# A nanobody against an Alcaligenes alpha/beta hydrolase

Target, an alpha/beta hydrolase from Alcaligenes: MTSSLPWGGSEGAVIVHLLAAQTSYLDAVVSFNGGGRWFQDDVLYSVSVEAMPAADKKAMLEGLGDFLKQAKAGLDTDMSQHGRDWWQQMLNLDQADVLRKIGIPALVIQSGRDTSVSPQAAAQMLVQVDNPHLVRRTYPDLDHGMNQPDGSSAMPQVVGDIAQWLNQLKRGTP

Starting nanobody, numbered sequentially along the chain: EVQLVESGGGVVQPGGSLRLSCVASRITSSLPFVAWYRQTPGNQRDWLATIIGNIKQIYADSVKGRFTVSRDNAKNTVYLQMNSLRPEDTALYYCRDYLGGYWGQGTLVTVSS

Co-folded model of the target and the binder:
Amino acid sequence: MTSSLPWGGSEGAVIVHLLAAQTSYLDAVVSFNGGGRWFQDDVLYSVSVEAMPAADKKAMLEGLGDFLKQAKAGLDTDMSQHGRDWWQQMLNLDQADVLRKIGIPALVIQSGRDTSVSPQAAAQMLVQVDNPHLVRRTYPDLDHGMNQPDGSSAMPQVVGDIAQWLNQLKRGTP
Amino acid sequence: EVQLVESGGGVVQPGGSLRLSCVASRITSSLPFVAWYRQTPGNQRDWLATIIGNIKQIYADSVKGRFTVSRDNAKNTVYLQMNSLRPEDTALYYCRDYLGGYWGQGTLVTVSS
């Protein structure tokens, strides 16, 4: 049996969610650490958790806010046209709306020690969406790259858990 | 995520200048915010400067006036121009995409007579 199971992490998580929502030829999708409802909040989160002097952090968050405002509007941010379009599309994308439209099984994996996207914001979005096709799996001790605190990769365990989830789908479980 | 690679380090006399480069390993959607750090003998990396698009450059007080961050989007490259170098600027220098989070190998700058 050949099944299509695209998977993606971080930015790729958004892509696989869009594919799942907009096409009918996929059997299931898996995403890793895709963030919360609005991408701009994930960008601000990533800076908010940095260890640096408070005045410097404030200046950085203000500059990011100015950039995000311009990028969301499609204004010149001195990026390539491709980069401007990508940022504008990402910043205007309501990821909760994308997730509501998914009609195939989707395993949404979240790391608890993620400093690139907020695990809390992602969890809150999934509660808001309330889509029975979405299954949330949390790994509280893993970082954004799916690594243990000692730096070793947890991907073998995670792949095993994905395989178990796929086996449940094949047996016709909900 | 895009890997960023640092280069341009070397040995320079006090008062000298160097320009470091930070290059994305592949062409992607763009990296609008890139930060420079250095790690001196000890264990903590210190933030030096951040460039946000071409809109804002923000500097730590320790390097303000001596270091300048800039970018060339056609080359997918961010630069750190370091002027009036001092022995205490001797360090391993890193660039980092705030969204990516990974540290590279860095590029070594040694300021000595």

All structures and binding effects here are computed predictions, not experimental measurements.

## The CDR loops and the target's helices

Q: Binder T28 in CDR1 grazes target H82, while G53 and I55 in CDR2 graze target F67 and Q70, respectively. What does T28Q/G53L/I55Y do?

A: The modelled interaction gets weaker, and the starting design stays. L53 packs against target F67 and M79, Y55 hydrogen-bonds to D66 and Q70, and Q28 brushes Q81. However, the pose shifts and binder I52 loses target G63, so the added bulk may unseat CDR2.

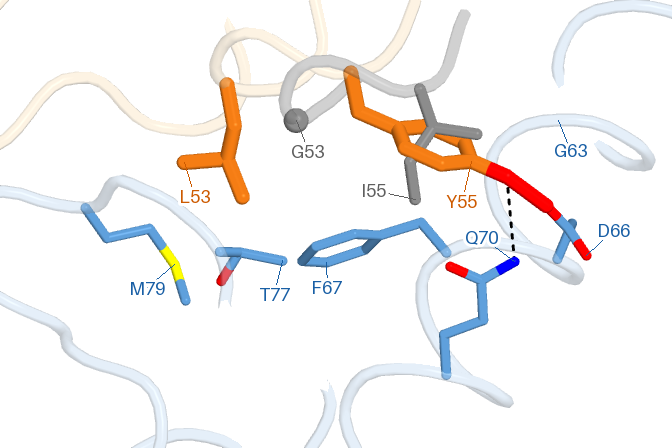
Binder I55Y and G53L near target D66, F67, Q70 and M79, with old side chains gray, new ones orange and target residues blue. Dashes in these pictures mark polar contacts in a single prediction; the text counts only contacts that most of the models share.

Q: Binder F33 in CDR1 lies against target V43, L64, F67 and W87. In CDR3, L99 touches V43 and W87, and G101 has no steady partner. How does F33A/L99F/G101K fare?

A: It brings a predicted gain and becomes the best design so far. In a shifted pose, F99 covers target V43, F67, L68 and W87, A33 only skims L64, and K101 reaches F39, S116 and V117. The ring at 99 plausibly takes over the hydrophobic space vacated at 33, though no substitution is tested alone.

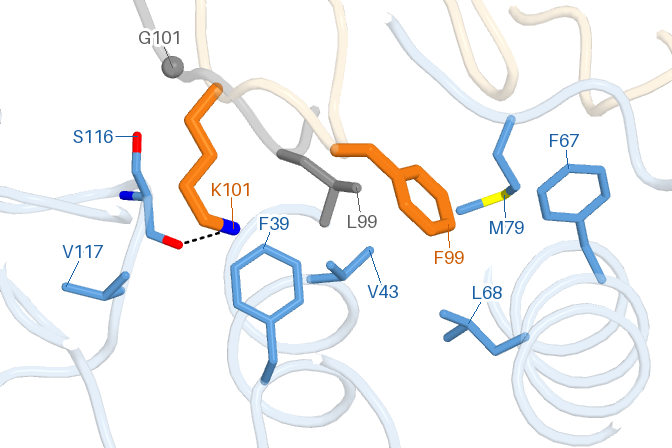
Binder L99F and G101K near target F39, V43, F67, L68, S116 and V117, with the old binder laid onto the new pose.

Q: Binder S29 in CDR1, I55 in CDR2 and D97 in CDR3 make no lasting target contact. What follows from S29A/I55V/D97S?

A: A large predicted loss follows, and the variant is dropped. The model cannot place the binder reliably, and the old contacts offer no explanation. One of these residues may help shape its loop.

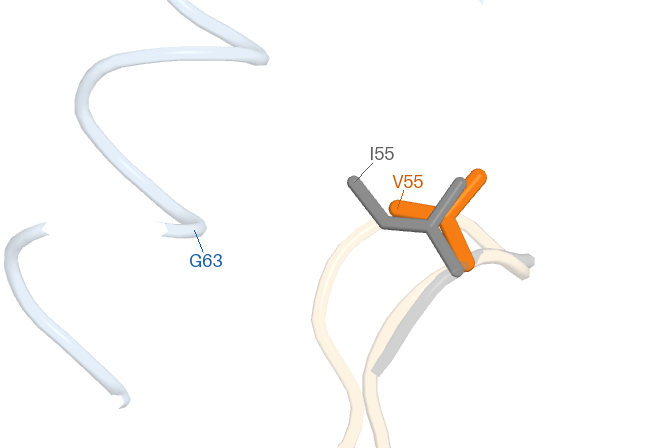
Binder I55V, shown with target G63.

Q: Binder A33 skims target L64, K56 in CDR2 rests on A59, and K101 lies against F39, S116 and V117. What about A33L/K56A/K101G?

A: The modelled interaction gets much weaker, so these substitutions are left behind. No dependable binding position emerges. Leucine at 33 might crowd binder F99, and removing the lysines may give up useful packing, but the effects cannot be separated.

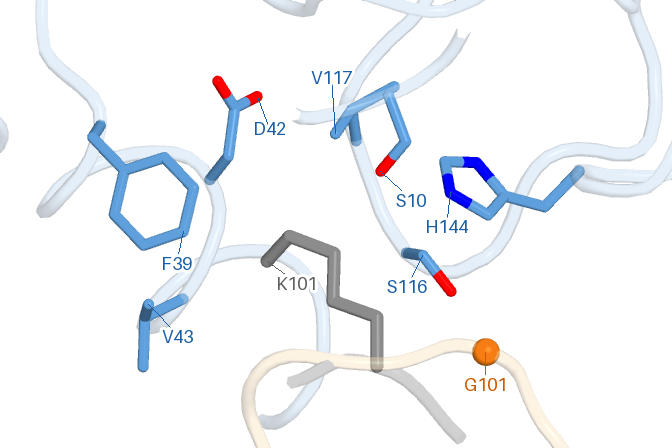
Binder K101G laid onto the earlier design's pose, near target F39, S116 and V117.

## CDR3 and its neighbours

Q: Binder Y98 packs on target V47, E50 and M60 and hydrogen-bonds to E50. F99 covers V43, F67, L68 and W87, and A33 skims L64. How does A33G/Y98W/F99I compare?

A: It shows a large predicted loss and is set aside. The pose shifts, G33 has no steady contact, and I99 retains only target V43. W98 adds M52 but lacks the hydrogen bond to E50. Isoleucine probably cannot span the patch that phenylalanine covers, although the tryptophan may also be responsible.

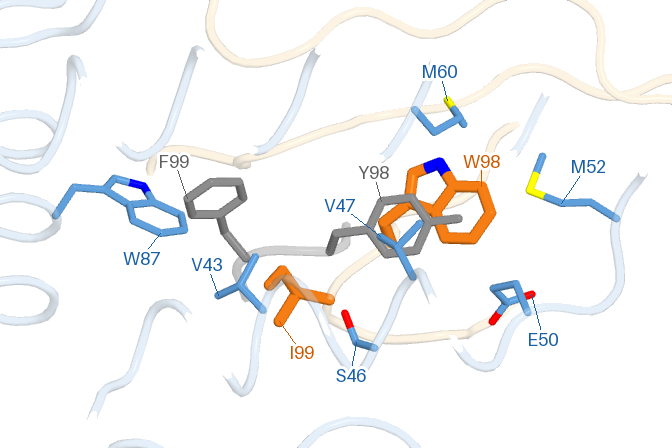
Binder Y98W and F99I among target V43, V47, E50, M52, M60 and W87.

Q: Binder G100, in CDR3, has no steady contact with the target. What does G100R do on its own?

A: The modelled interaction gets stronger, and R100 is carried forward. It forms a salt bridge with target E11 and lies against W87, while binder N54 gains a hydrogen bond to target D78. Arginine likely suits this spot because its long, positive side chain can meet both an acid and an aromatic ring.

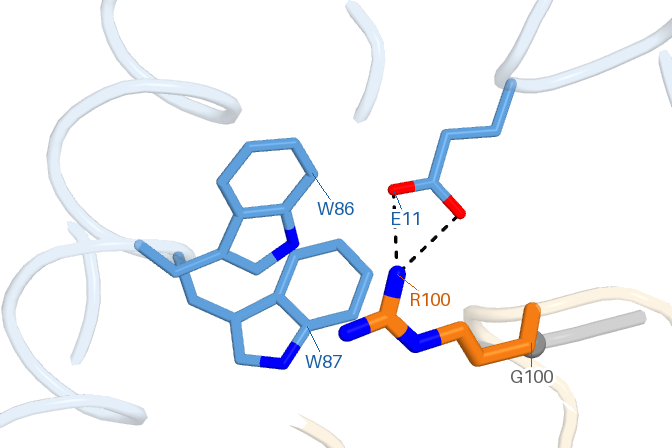
Binder G100R beside target E11, W86 and W87.

## The CDR1 and CDR2 sides

Q: Binder I58 in CDR2 sits against target A59 and M60. Does I58L make a difference?

A: Predicted binding is essentially unchanged, so I58 stays. Leucine touches the same residues, suggesting that this hydrophobic surface accepts either branching pattern.

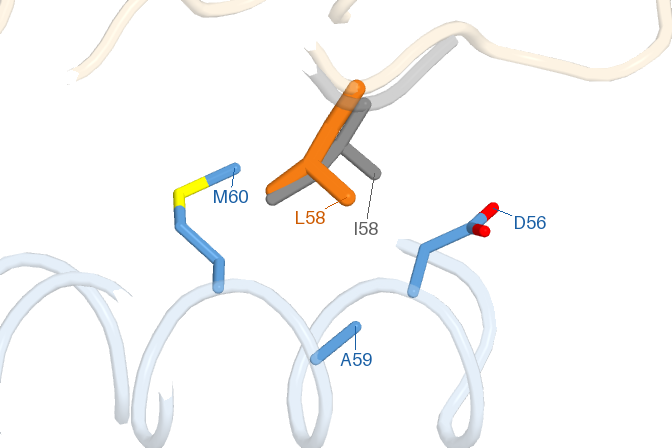
Binder I58L next to target D56, A59 and M60.

Q: Binder S30 in CDR1 packs on target M79, whereas V34 in CDR1 and Y102 in CDR3 have no steady target partner. What comes of S30G/V34M/Y102V?

A: The result is a predicted gain, and all three substitutions join the best design so far. G30 only brushes target M79 and W87, and M34 and V102 remain out of contact. Nearby, binder T28 now hydrogen-bonds to target H82, and S29 packs on W86 and makes a backbone hydrogen bond with W87. Some contacts with target M60 and D78 lapse. Glycine may let CDR1 settle differently, though the other substitutions could contribute indirectly.

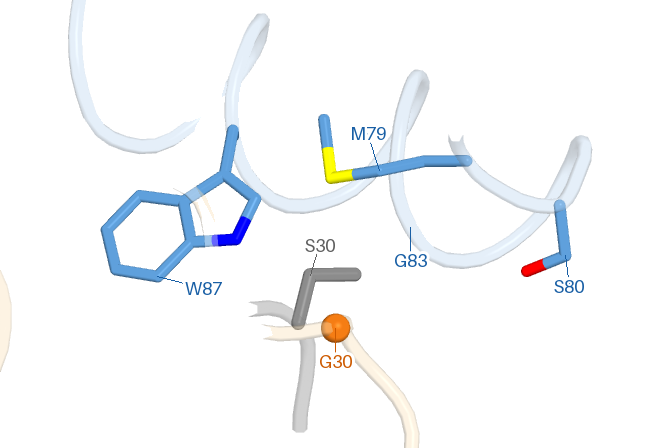
Binder S30G near target M79, S80, G83 and W87.

Q: Binder P32 in CDR1 meets target F67 and W87, and I52 in CDR2 meets G63, L64 and F67. R100 now packs on W87 without its salt bridge. How does P32N/I52V/R100N do?

A: The modelled interaction weakens, and the variant is not kept. N32 retains proline's partners, but V52 holds only target F67 and N100 scarcely reaches E11 and W87. Binder T28 and S29 also lose target H82 and W86, respectively. Shorter side chains at 52 and 100 probably leave looser packing.

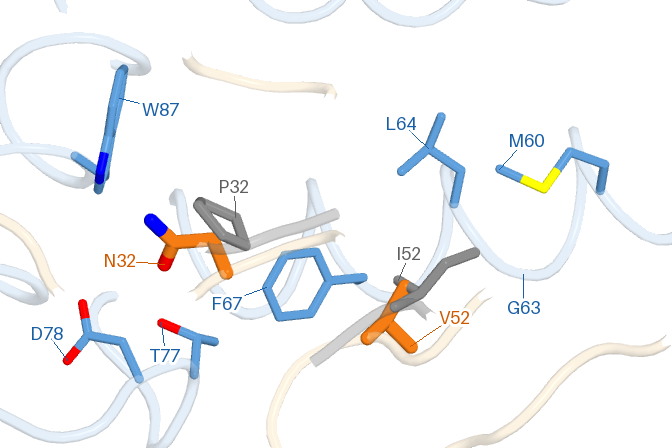
Binder I52V and P32N near target G63, L64, F67 and W87.

Q: Binder T28 hydrogen-bonds to target H82, N54 in CDR2 rests on D78, and Y98 lies on V47 and M60. What is the effect of T28V/N54R/Y98E?

A: A large loss is predicted, leaving the best design so far in place. The binder adopts a different pose, with V28 out of contact, R54 salt-bridged to target E50, and E98 against F67 and near the like-charged D76. Replacing an aromatic ring with an acid may undermine the original hydrophobic fit.

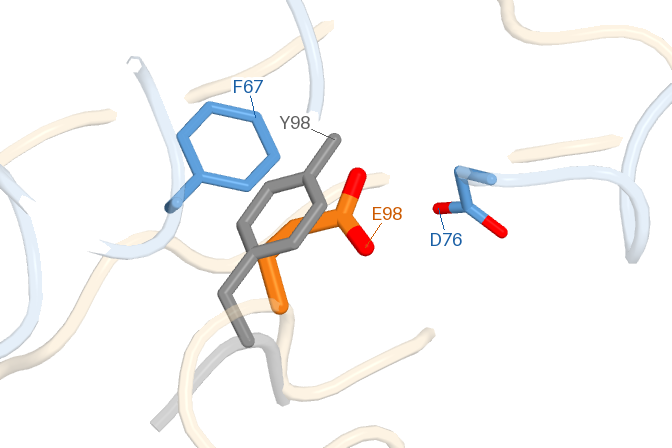
Binder Y98E near target F67 and D76, with the old binder laid onto the new pose.

Q: Binder S29 engages target W86 and W87, A33 skims L64, and I52 packs on G63, L64 and F67. Where does S29N/A33E/I52L lead?

A: It leads to a much weaker modelled interaction and is discarded. As the pose shifts, N29 keeps only target W86, L52 loses F67, and E33 presses against L64. A charge beside that leucine is probably costly, and losing the backbone hydrogen bond to W87 may add to the cost.

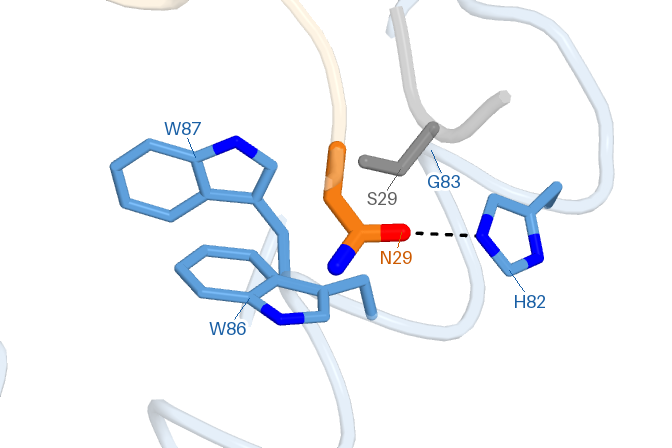
Binder S29N near target H82, G83, W86 and W87.

Q: Binder Y59 in CDR2 makes only glancing contact with target D56. What happens with Y59F?

A: There is no clear predicted change, and Y59 remains. F59 touches target D56 just as lightly, so the hydroxyl seems to matter little.

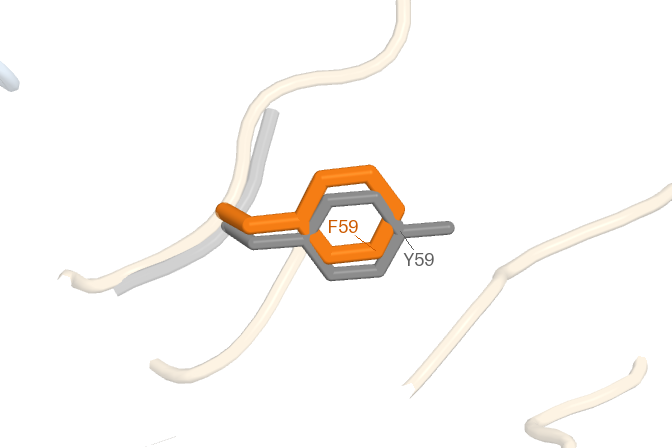
Close-up of binder Y59F, with no target residue near enough to draw.

## The middle of CDR3

Q: Binder Y98 rests on target V47 and M60. What does Y98W do alone?

A: It causes a large predicted loss, so tyrosine stays. W98 keeps those partners and adds target E50, but the pose shifts, binder T28 loses target H82, and S29 loses W87. New salt bridges, from binder K56 to target D66 and K101 to E50, do not compensate. The larger ring apparently displaces the binder, which may also help explain the loss with A33G/Y98W/F99I.

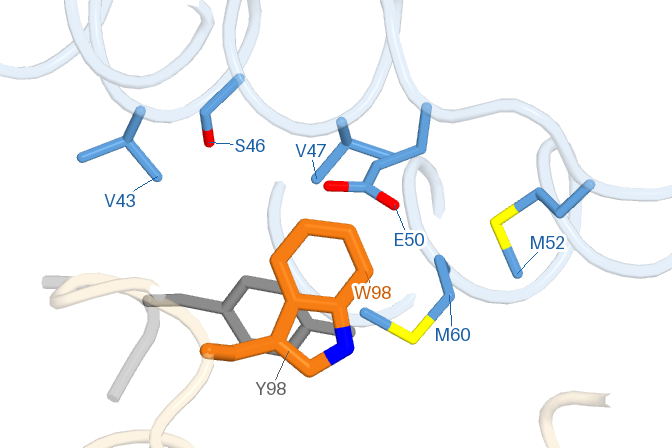
Binder Y98W among target V43, V47, E50 and M60.

Q: Binder F99 contacts target F39, V43, F67, L68 and W87, R100 leans on W87, and G53 grazes F67 and D78. How does G53N/F99W/R100K fare?

A: The modelled interaction becomes far weaker, and none of these substitutions is retained. The pose shifts, W99 trades target F67, L68 and W87 for D42 and S46, and K100 has no steady partner. N53 packs on F67 and hydrogen-bonds to the T77 backbone, but CDR1 loses its hydrogen bonds to target H82 and W87. Tryptophan may be too large for phenylalanine's site.

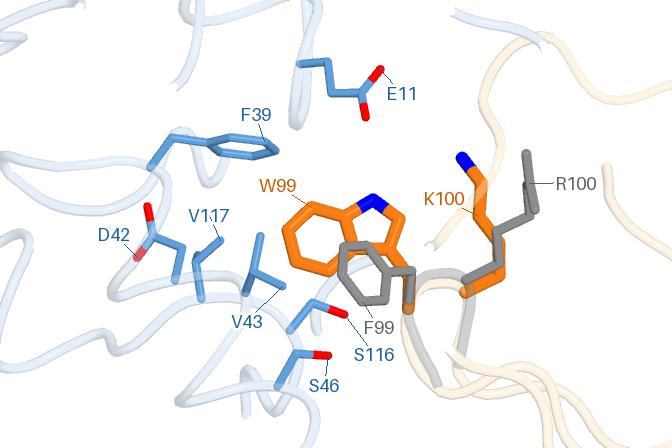
Binder F99W and R100K near target E11, F39, D42, V43 and S46, with the old binder laid onto the new pose.

## The ends of the interface

Q: Binder T28 hydrogen-bonds to target H82, K56 touches G63, and I58 packs on A59 and M60. What does T28P/K56N/I58N bring?

A: It brings a predicted loss and is not adopted. P28 packs on target W86 and makes a backbone hydrogen bond with G83, and N56 bonds to the G63 backbone. However, N58 only grazes A59 and M60, and binder framework residues W47 and Y37 lose target M60 and E50, respectively. Since leucine is tolerated at 58, asparagine's polarity may be part of the problem.

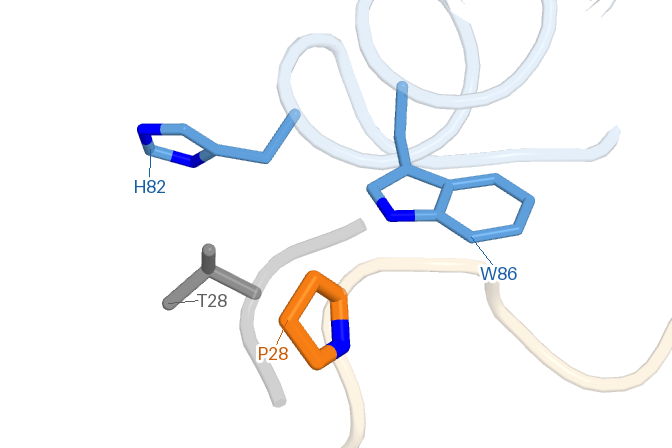
Binder T28P beside target H82 and W86.

## The whole interface

The best design overall carries S30G/F33A/V34M/L99F/G100R/G101K/Y102V. Its modelled interaction is much stronger than the starting design's, and its interface is predicted with confidence.

Final sequence: EVQLVESGGGVVQPGGSLRLSCVASRITSGLPAMAWYRQTPGNQRDWLATIIGNIKQIYADSVKGRFTVSRDNAKNTVYLQMNSLRPEDTALYYCRDYFRKVWGQGTLVTVSS

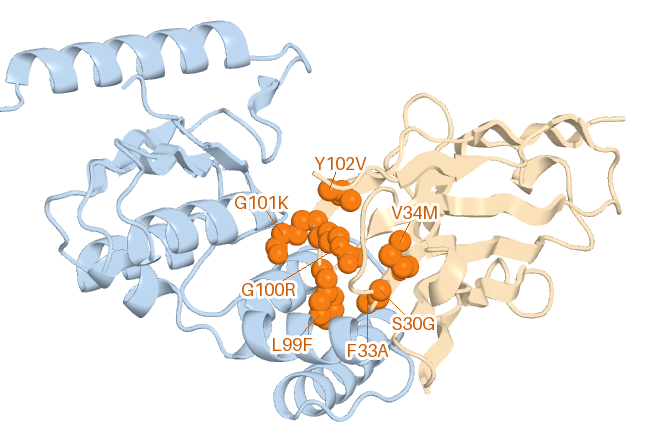
The final complex, with the target pale blue, the binder pale orange and side chains that differ from the start as orange spheres.

Q: What does this target want from a binder?

A: The predictions favor close hydrophobic packing on its helices. Phenylalanine at binder 99, paired with alanine at 33, covers target F39, V43, F67, L68 and W87. Tyrosine at 98 fits V47 and M60. Binder P32 and I52 meet target F67, while framework W47 and an isoleucine or leucine at 58 cover M60.

Around this core, the predictions favor arginine at binder 100 against target W87, and a design with K101 reaching S116 and V117. In CDR1, small polar T28 and S29, next to G30, engage target H82, W86 and W87. Binder Y37 and R96 pair with target E50, and R71 and N73 with D78, though none of these four is varied.

The clearest thing to avoid is tryptophan at 98. Evidence from combined substitutions also argues against isoleucine or tryptophan at 99, acids at 33 or 98, asparagine at 58, and bulk at 53 and 55. New hydrogen bonds and salt bridges repeatedly fail to give a predicted gain when the established packing is disturbed.